# Mutating a nanobody against an HxlR family regulator

The target is an HxlR family transcriptional regulator from Bacteroidota.

Target sequence: MKKSSGSKDTSNYFIFASGKNRNDMRSDCPLNYGIEIFGDKWSLLIIRDLMFFGKRYYNEFLGSAEGIATNLLADRLTMLEKEKIIKKEKDSLHKQRFVYSLTEKGIDLLPIILSIGLWSDKYATIKLNPERDIIIGCAKKGLQQGVAKMKKKLTQEHTSKLKS

Starting nanobody, numbered sequentially like the target: QVQLQESGGGLVQTGGSLRLSCKASGRGARFVGAAWSRQAPGKQREFVASIIVLFDIEYYSGSVKGRFTVSRDNAKETVYLQMNDLKPEDSAVYYCAALVVEKTGDPRGFKVYWGRGTQVTVSS

The two are predicted to dock like this:
Amino acid sequence: MKKSSGSKDTSNYFIFASGKNRNDMRSDCPLNYGIEIFGDKWSLLIIRDLMFFGKRYYNEFLGSAEGIATNLLADRLTMLEKEKIIKKEKDSLHKQRFVYSLTEKGIDLLPIILSIGLWSDKYATIKLNPERDIIIGCAKKGLQQGVAKMKKKLTQEHTSKLKS
Amino acid sequence: QVQLQESGGGLVQTGGSLRLSCKASGRGARFVGAAWSRQAPGKQREFVASIIVLFDIEYYSGSVKGRFTVSRDNAKETVYLQMNDLKPEDSAVYYCAALVVEKTGDPRGFKVYWGRGTQVTVSS
């Protein structure tokens, strides 16, 4: 990826892996690319559920403590699939259901999610919450020891066929 | 439904050990992880230890790190808290929580279940 030295002189200074047209973005800032994709209240929580809680089906995501509405969940899953962060496949055992999996691009969000957890642990006064306790444990141990081992486990989990 | 039953509490002298158990049972449940918390009289309930199954990561509060160990026996569907070098400050009711996904593809998906607690008393 080339670094821009004069962004207003030409278009297409950045070519992202998705091949996305730069005209759809509010700016060429790499941070804005991420914010345009997962800067809403729901996308990273869906990724959290895939990473840490083993959720793979639409109705499991609806059961999150944050309570996403059906319209929003469907929209967020569609956007995440379009961006190649997740993939959607028919369930070989239950053909009326789809299975959601993280892609390599989705798994690469792991350090970002762990870092949000550490920031929140430092600045929030939160009563006992077992979901938070588990995420914080992953964040502290994972970042301390390196995320490669965690990414390897996620890759195995999300490239294996589901067992019923 | 998932049912949680803690056991193993009791009276122990300073420097002693106890092992708490939390048996979680329920048809079609898959465990994601577990956590232990405690509450002393007049104090707020506080985090003790946690474990997540997928990554096999254990985490401990600063006050118990090095003395307590959380573990899980998948065959018995039981989470343990081994408590060594116990101090009077460790006296509390200890609670377990289990994080589970009930039935694959169930609309309810992920749930947290709490136990009723077990008393630990450490005498000087």

Everything said here about structures and binding comes from computational prediction, not measurement.

## S50E/I51V/F110L

In the nanobody's CDR2, S50 hydrogen-bonds to the backbone of target D133 and touches I134, which I51 only grazes. In CDR3, F110 rests against target F53, K55 and E131. What does S50E/I51V/F110L do?

Prediction: binding is greatly reduced, and no reliable pose emerges. A glutamate beside target D133 could be repelled, though any of the mutations may be responsible.

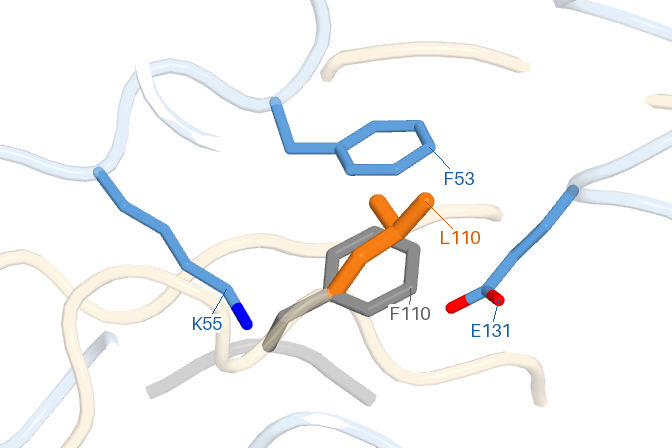
F110L, overlaid on the starting pose near target F53, K55 and E131, with the old side chain gray, the new one orange and target residues blue. Dashes in these pictures mark polar contacts in a single prediction; a bond that most other predictions lack is treated as absent in the text.

## G33F

G33 in CDR1 has no side chain and hardly reaches target I134. Is there room for phenylalanine?

Prediction: binding is improved, and G33F becomes the template, the design that further mutations build on. The ring meets target P130, D133 and I134, probably filling a gap with nonpolar surface. The pose shifts, giving nanobody D56 a salt bridge to target K153 while framework R45 and F47 lose contact.

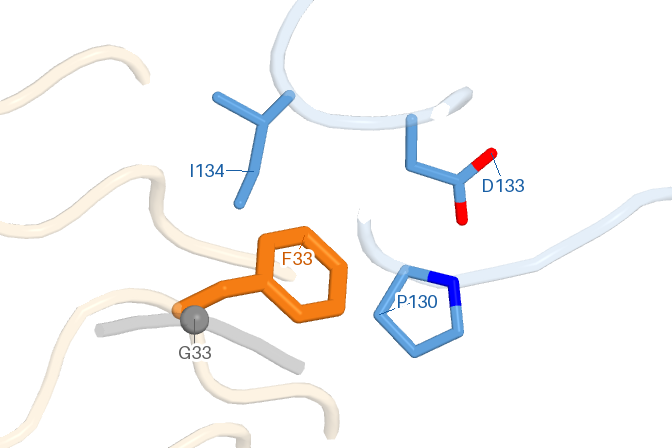
G33F beside target P130, D133 and I134.

## V53D/F55L/E58D

In CDR2, V53 and E58 have no steady partners, while F55 nestles among target F52, C138, M150, K153 and L154. How does V53D/F55L/E58D fare?

Prediction: this variant binds worse. D58 forms a salt bridge with target K141, but L55 loses C138 and K153, and nanobody D56 loses its salt bridge. The new charge pair may not make up for these losses.

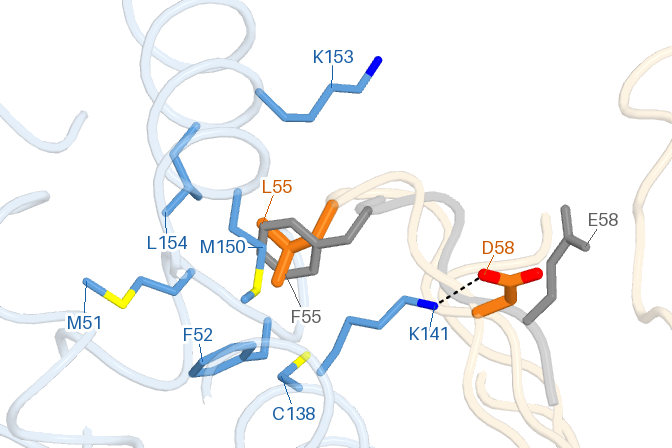
F55L and E58D with target F52, C138, K141, M150, K153 and L154.

## L54G/Y59E/P107N

Nanobody L54 touches target E157, Y59 lies on G137 and hydrogen-bonds to its backbone, and P107 in CDR3 brushes target N59 and G63. What follows from L54G/Y59E/P107N?

Prediction: binding is sharply diminished, with no dependable pose. Losing two bulky side chains and a loop-stiffening proline could each contribute.

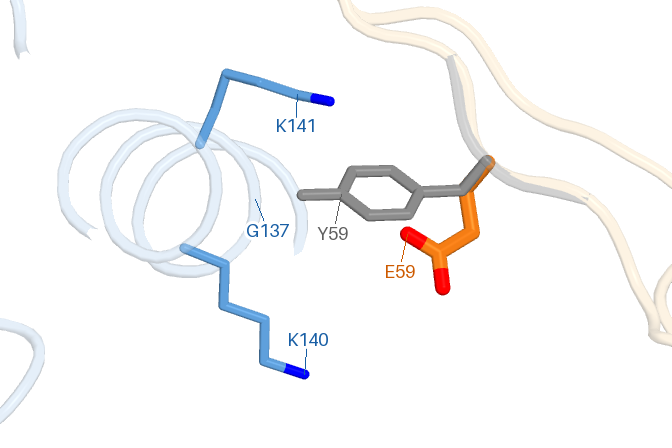
Y59E, overlaid on the template's pose near target G137, K140 and K141.

## L99Y

L99 in CDR3 sits against target P130. Does a larger, aromatic tyrosine suit this spot?

Prediction: on this template, L99Y is harmful to binding. Y99 contacts target F53 and E131 instead of P130, while nanobody F110 leaves F53 and gains E60. The tyrosine may be trading contacts more than adding them.

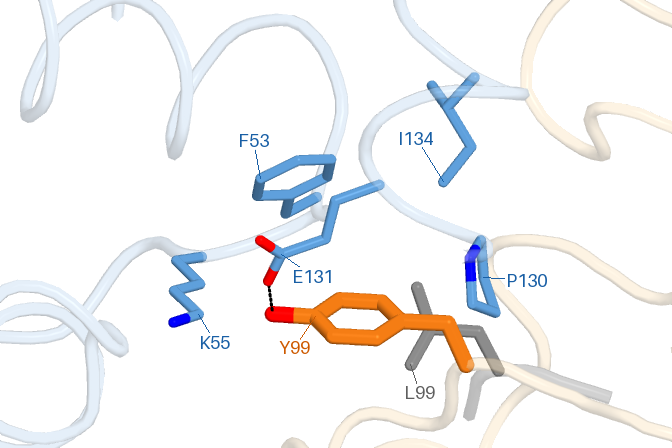
L99Y among target F53, P130 and E131.

## L54Q/F55V/F110L

Nanobody L54 contacts target E157, F55 occupies the patch around M150, and F110 leans on target F53 and K55. What is the effect of L54Q/F55V/F110L?

Prediction: binding is reduced. Q54 moves to target F52 and G54, L110 keeps the old partners and adds E131, and V55 retains only M150 and L154. Nanobody F33 also loses target P130 and D133. Thinner packing is a plausible cause, though no mutation is isolated.

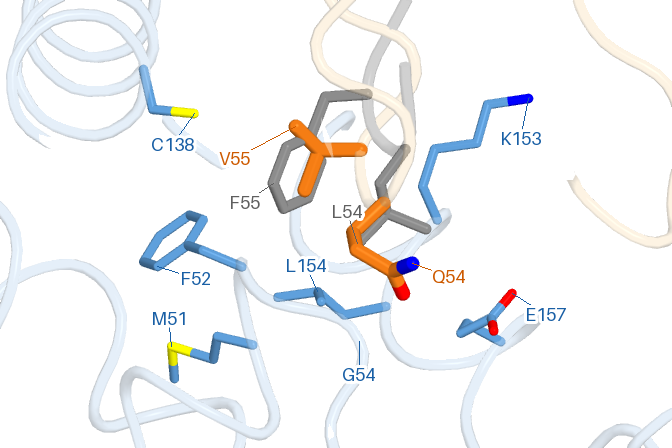
F55V and L54Q near target F52, G54, L154 and E157.

## I52L/D106G

I52 in CDR2 lies against target I134, G137 and C138, whereas D106 in CDR3 has no lasting contact. Does I52L/D106G change anything?

Prediction: the variant binds far worse and has no trustworthy pose. Leucine's different branching might fit poorly among these neighbors, or glycine might loosen CDR3.

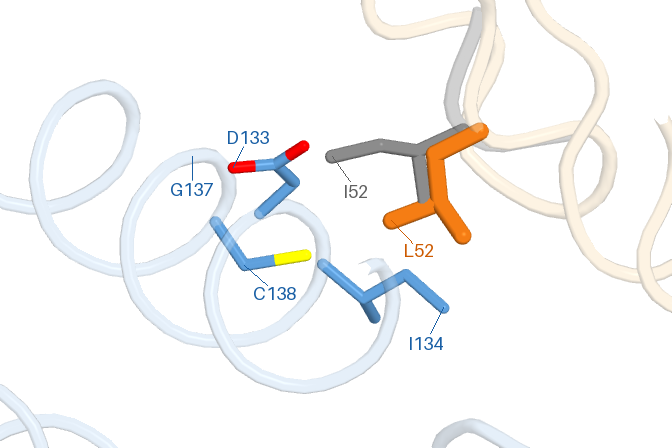
I52L near target I134, G137 and C138.

## F55Y/I57V/G105H

Nanobody F55 and I57 share target C138 and M150, and I57 also reaches K141. G105 skims target N59, E60 and R97. What happens with F55Y/I57V/G105H?

Prediction: binding drops steeply, and no pose is convincing. A hydroxyl in a largely nonpolar patch, a shorter residue 57 and added bulk in CDR3 are all possible causes.

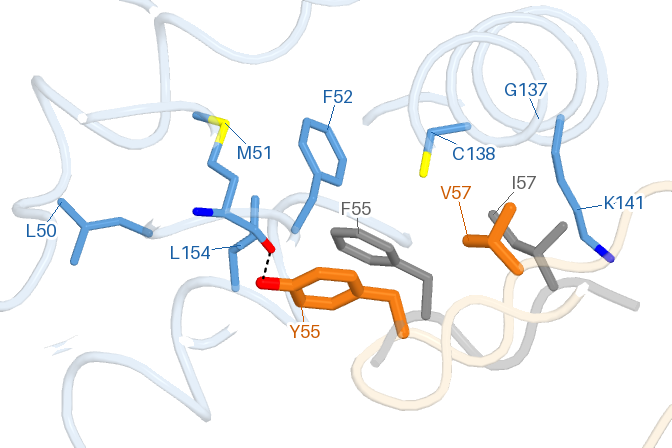
F55Y and I57V near target F52, C138, K141 and L154.

## L54K/V112N

Nanobody L54 is next to the acidic target residue E157, and V112 in CDR3 touches target P130. How do the polar replacements in L54K/V112N perform?

Prediction: they are very harmful to binding. Yet K54 makes a salt bridge with target E157 and a hydrogen bond to the M51 backbone. N112 stays on P130, although nanobody L99 leaves it. The contacts explain little, but stripping water from polar groups may cost more than the new bonds return.

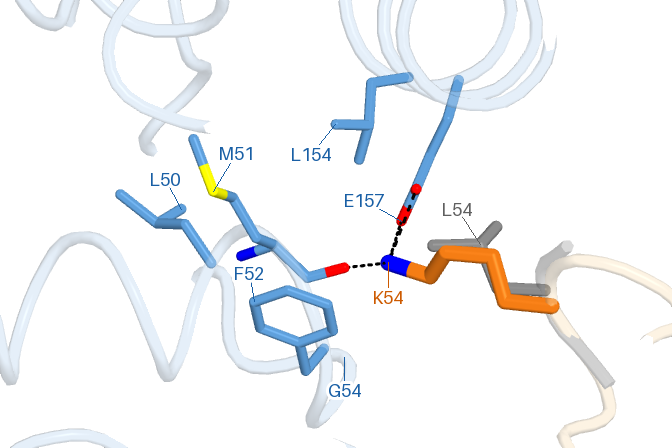
L54K beside target M51 and E157.

## I57V

Nanobody I57 spans target C138, K141 and M150. Does the one methyl group removed by I57V matter?

Prediction: I57V diminishes binding. Valine keeps only target K141, suggesting that isoleucine's length is needed to reach the sulfur-containing side chains.

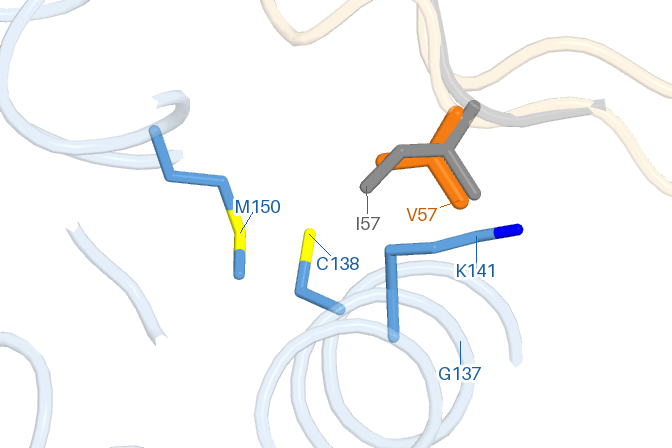
I57V with target C138, K141 and M150.

## F55L

The ring of nanobody F55 contacts target F52, C138, M150, K153 and L154. What does F55L do alone?

Prediction: binding is greatly reduced. Leucine loses target C138 and K153, and the salt bridge from nanobody D56 disappears. In this template, the ring seems to fill the patch and steady its neighbor.

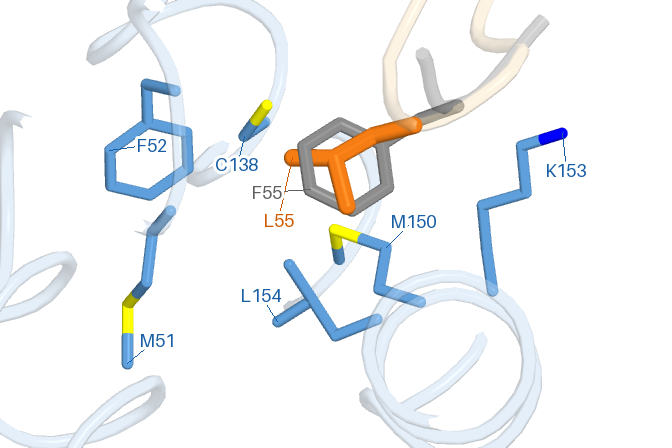
F55L among target F52, C138, M150, K153 and L154.

## V32I/L99Y

V32 in CDR1 touches target F53, and nanobody L99 touches P130. How does L99Y behave when paired with V32I?

Prediction: V32I/L99Y boosts binding and becomes the template. I32 stays on target F53, and Y99 meets F53, E131 and I134. Since L99Y alone was predicted to be harmful, V32I makes the difference in this pairing, perhaps by packing more snugly around F53 with the tyrosine.

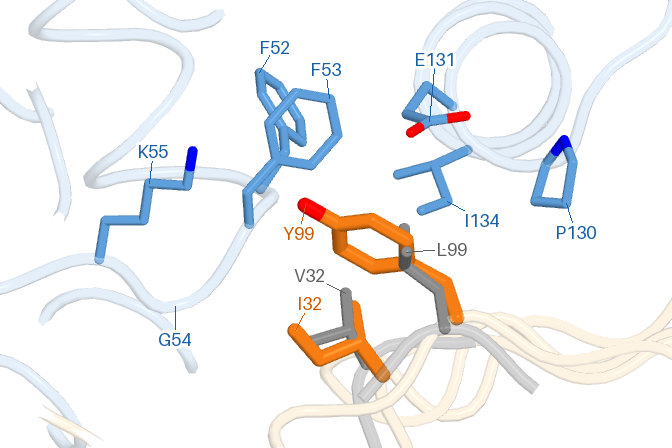
L99Y and V32I around target F53, E131 and I134.

## F31I/I52L/F55L

F31 in CDR1 has no steady partner. Nanobody I52 covers target I134, G137 and C138, and F55 still occupies the patch around M150. What comes of F31I/I52L/F55L?

Prediction: this variant binds better and becomes the template. I31 remains out of contact, L52 meets target F52 and I134, and L55 keeps only K153 and L154. Nanobody F33 exchanges target D133 for F53 and E131, while A35 picks up D133.

Both leucines appeared earlier in variants predicted to bind worse. L52 may now cover target F52 in place of the lost ring, but I31 or the changed template could matter too.

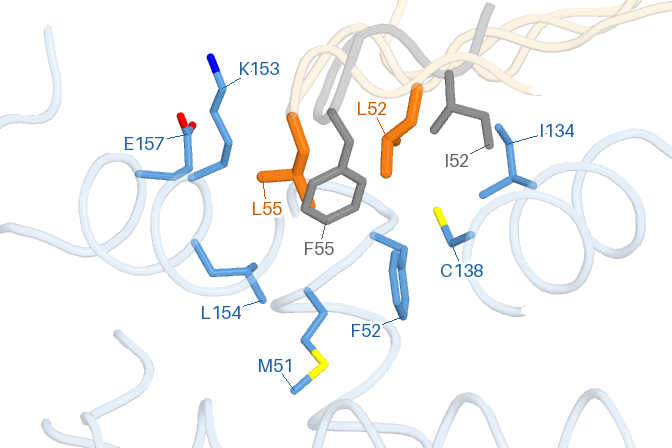
F55L and I52L near target F52, I134, K153 and L154.

## A35V/D56N/V112L

Nanobody A35 touches target D133, D56 forms a salt bridge with K153, and V112 rests on P130. Where does A35V/D56N/V112L lead?

Prediction: binding is essentially unchanged, so the template stays. V35 adds target P130, L112 keeps it, and N56 replaces the salt bridge with a backbone hydrogen bond to K153. Either these changes are harmless or their effects cancel.

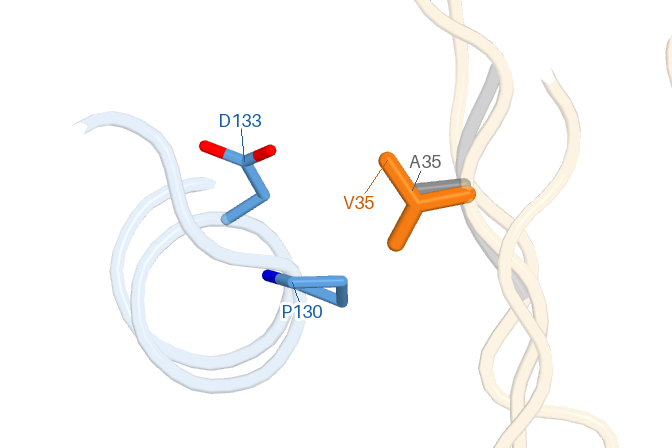
A35V beside target P130 and D133.

## L54T

Nanobody L54 now lies against both target F52 and E157. Can the smaller, more polar threonine take its place?

Prediction: L54T severely diminishes binding. T54 only grazes target M51 and F52, and the backbone hydrogen bonds from nanobody E58 to target K141 and from G105 to E60 vanish. Leucine's nonpolar bulk probably helps seat the nanobody.

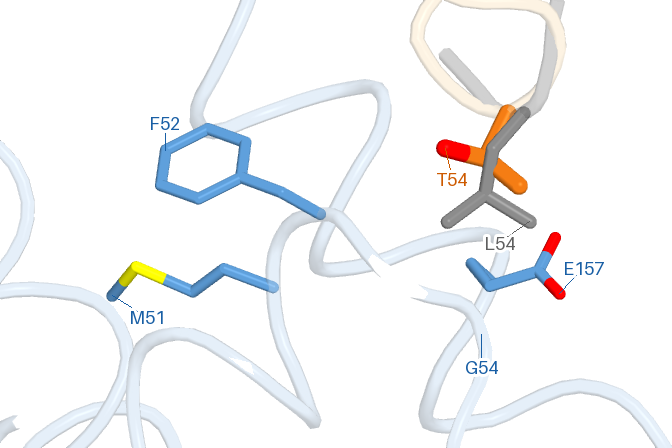
L54T near target M51, F52 and E157.

## What this target wants from a binder

The best design carries F31I/V32I/G33F/I52L/F55L/L99Y. It is predicted to bind far better than the starting nanobody, with a confidently modelled interface.

Final sequence: QVQLQESGGGLVQTGGSLRLSCKASGRGARIIFAAWSRQAPGKQREFVASILVLLDIEYYSGSVKGRFTVSRDNAKETVYLQMNDLKPEDSAVYYCAAYVVEKTGDPRGFKVYWGRGTQVTVSS

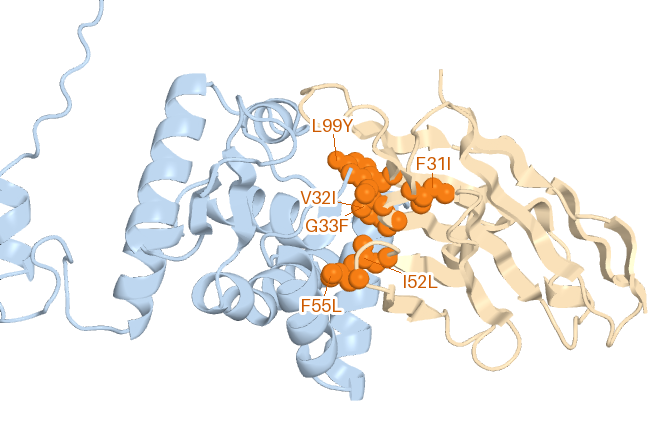
The final complex, with the target pale blue, the nanobody pale orange and the side chains that differ from the start as orange spheres.

The predictions favor nonpolar packing in two areas. Around target F53, P130 and I134, they favor phenylalanine at nanobody position 33, with isoleucine at 32 accompanying tyrosine at 99. Nanobody A97, V112 and W114 also cover P130.

Around target F52, M150 and L154, they favor hydrophobic CDR2 residues, notably leucine at 54 and isoleucine at 57. Nanobody positions 52 and 55 depend on context: phenylalanine at 55 is preferred alongside I52, while leucines at both work in the final combination. Nanobody Y59 and F110 add aromatic contacts, though neither was tested alone.

The predictions argue against shortening nanobody residue 57, putting a small or polar residue at 54, or making F55L or L99Y without supporting mutations. New salt bridges did not rescue the variants that also changed hydrophobic contact residues, so close nonpolar fit looks like the better guide.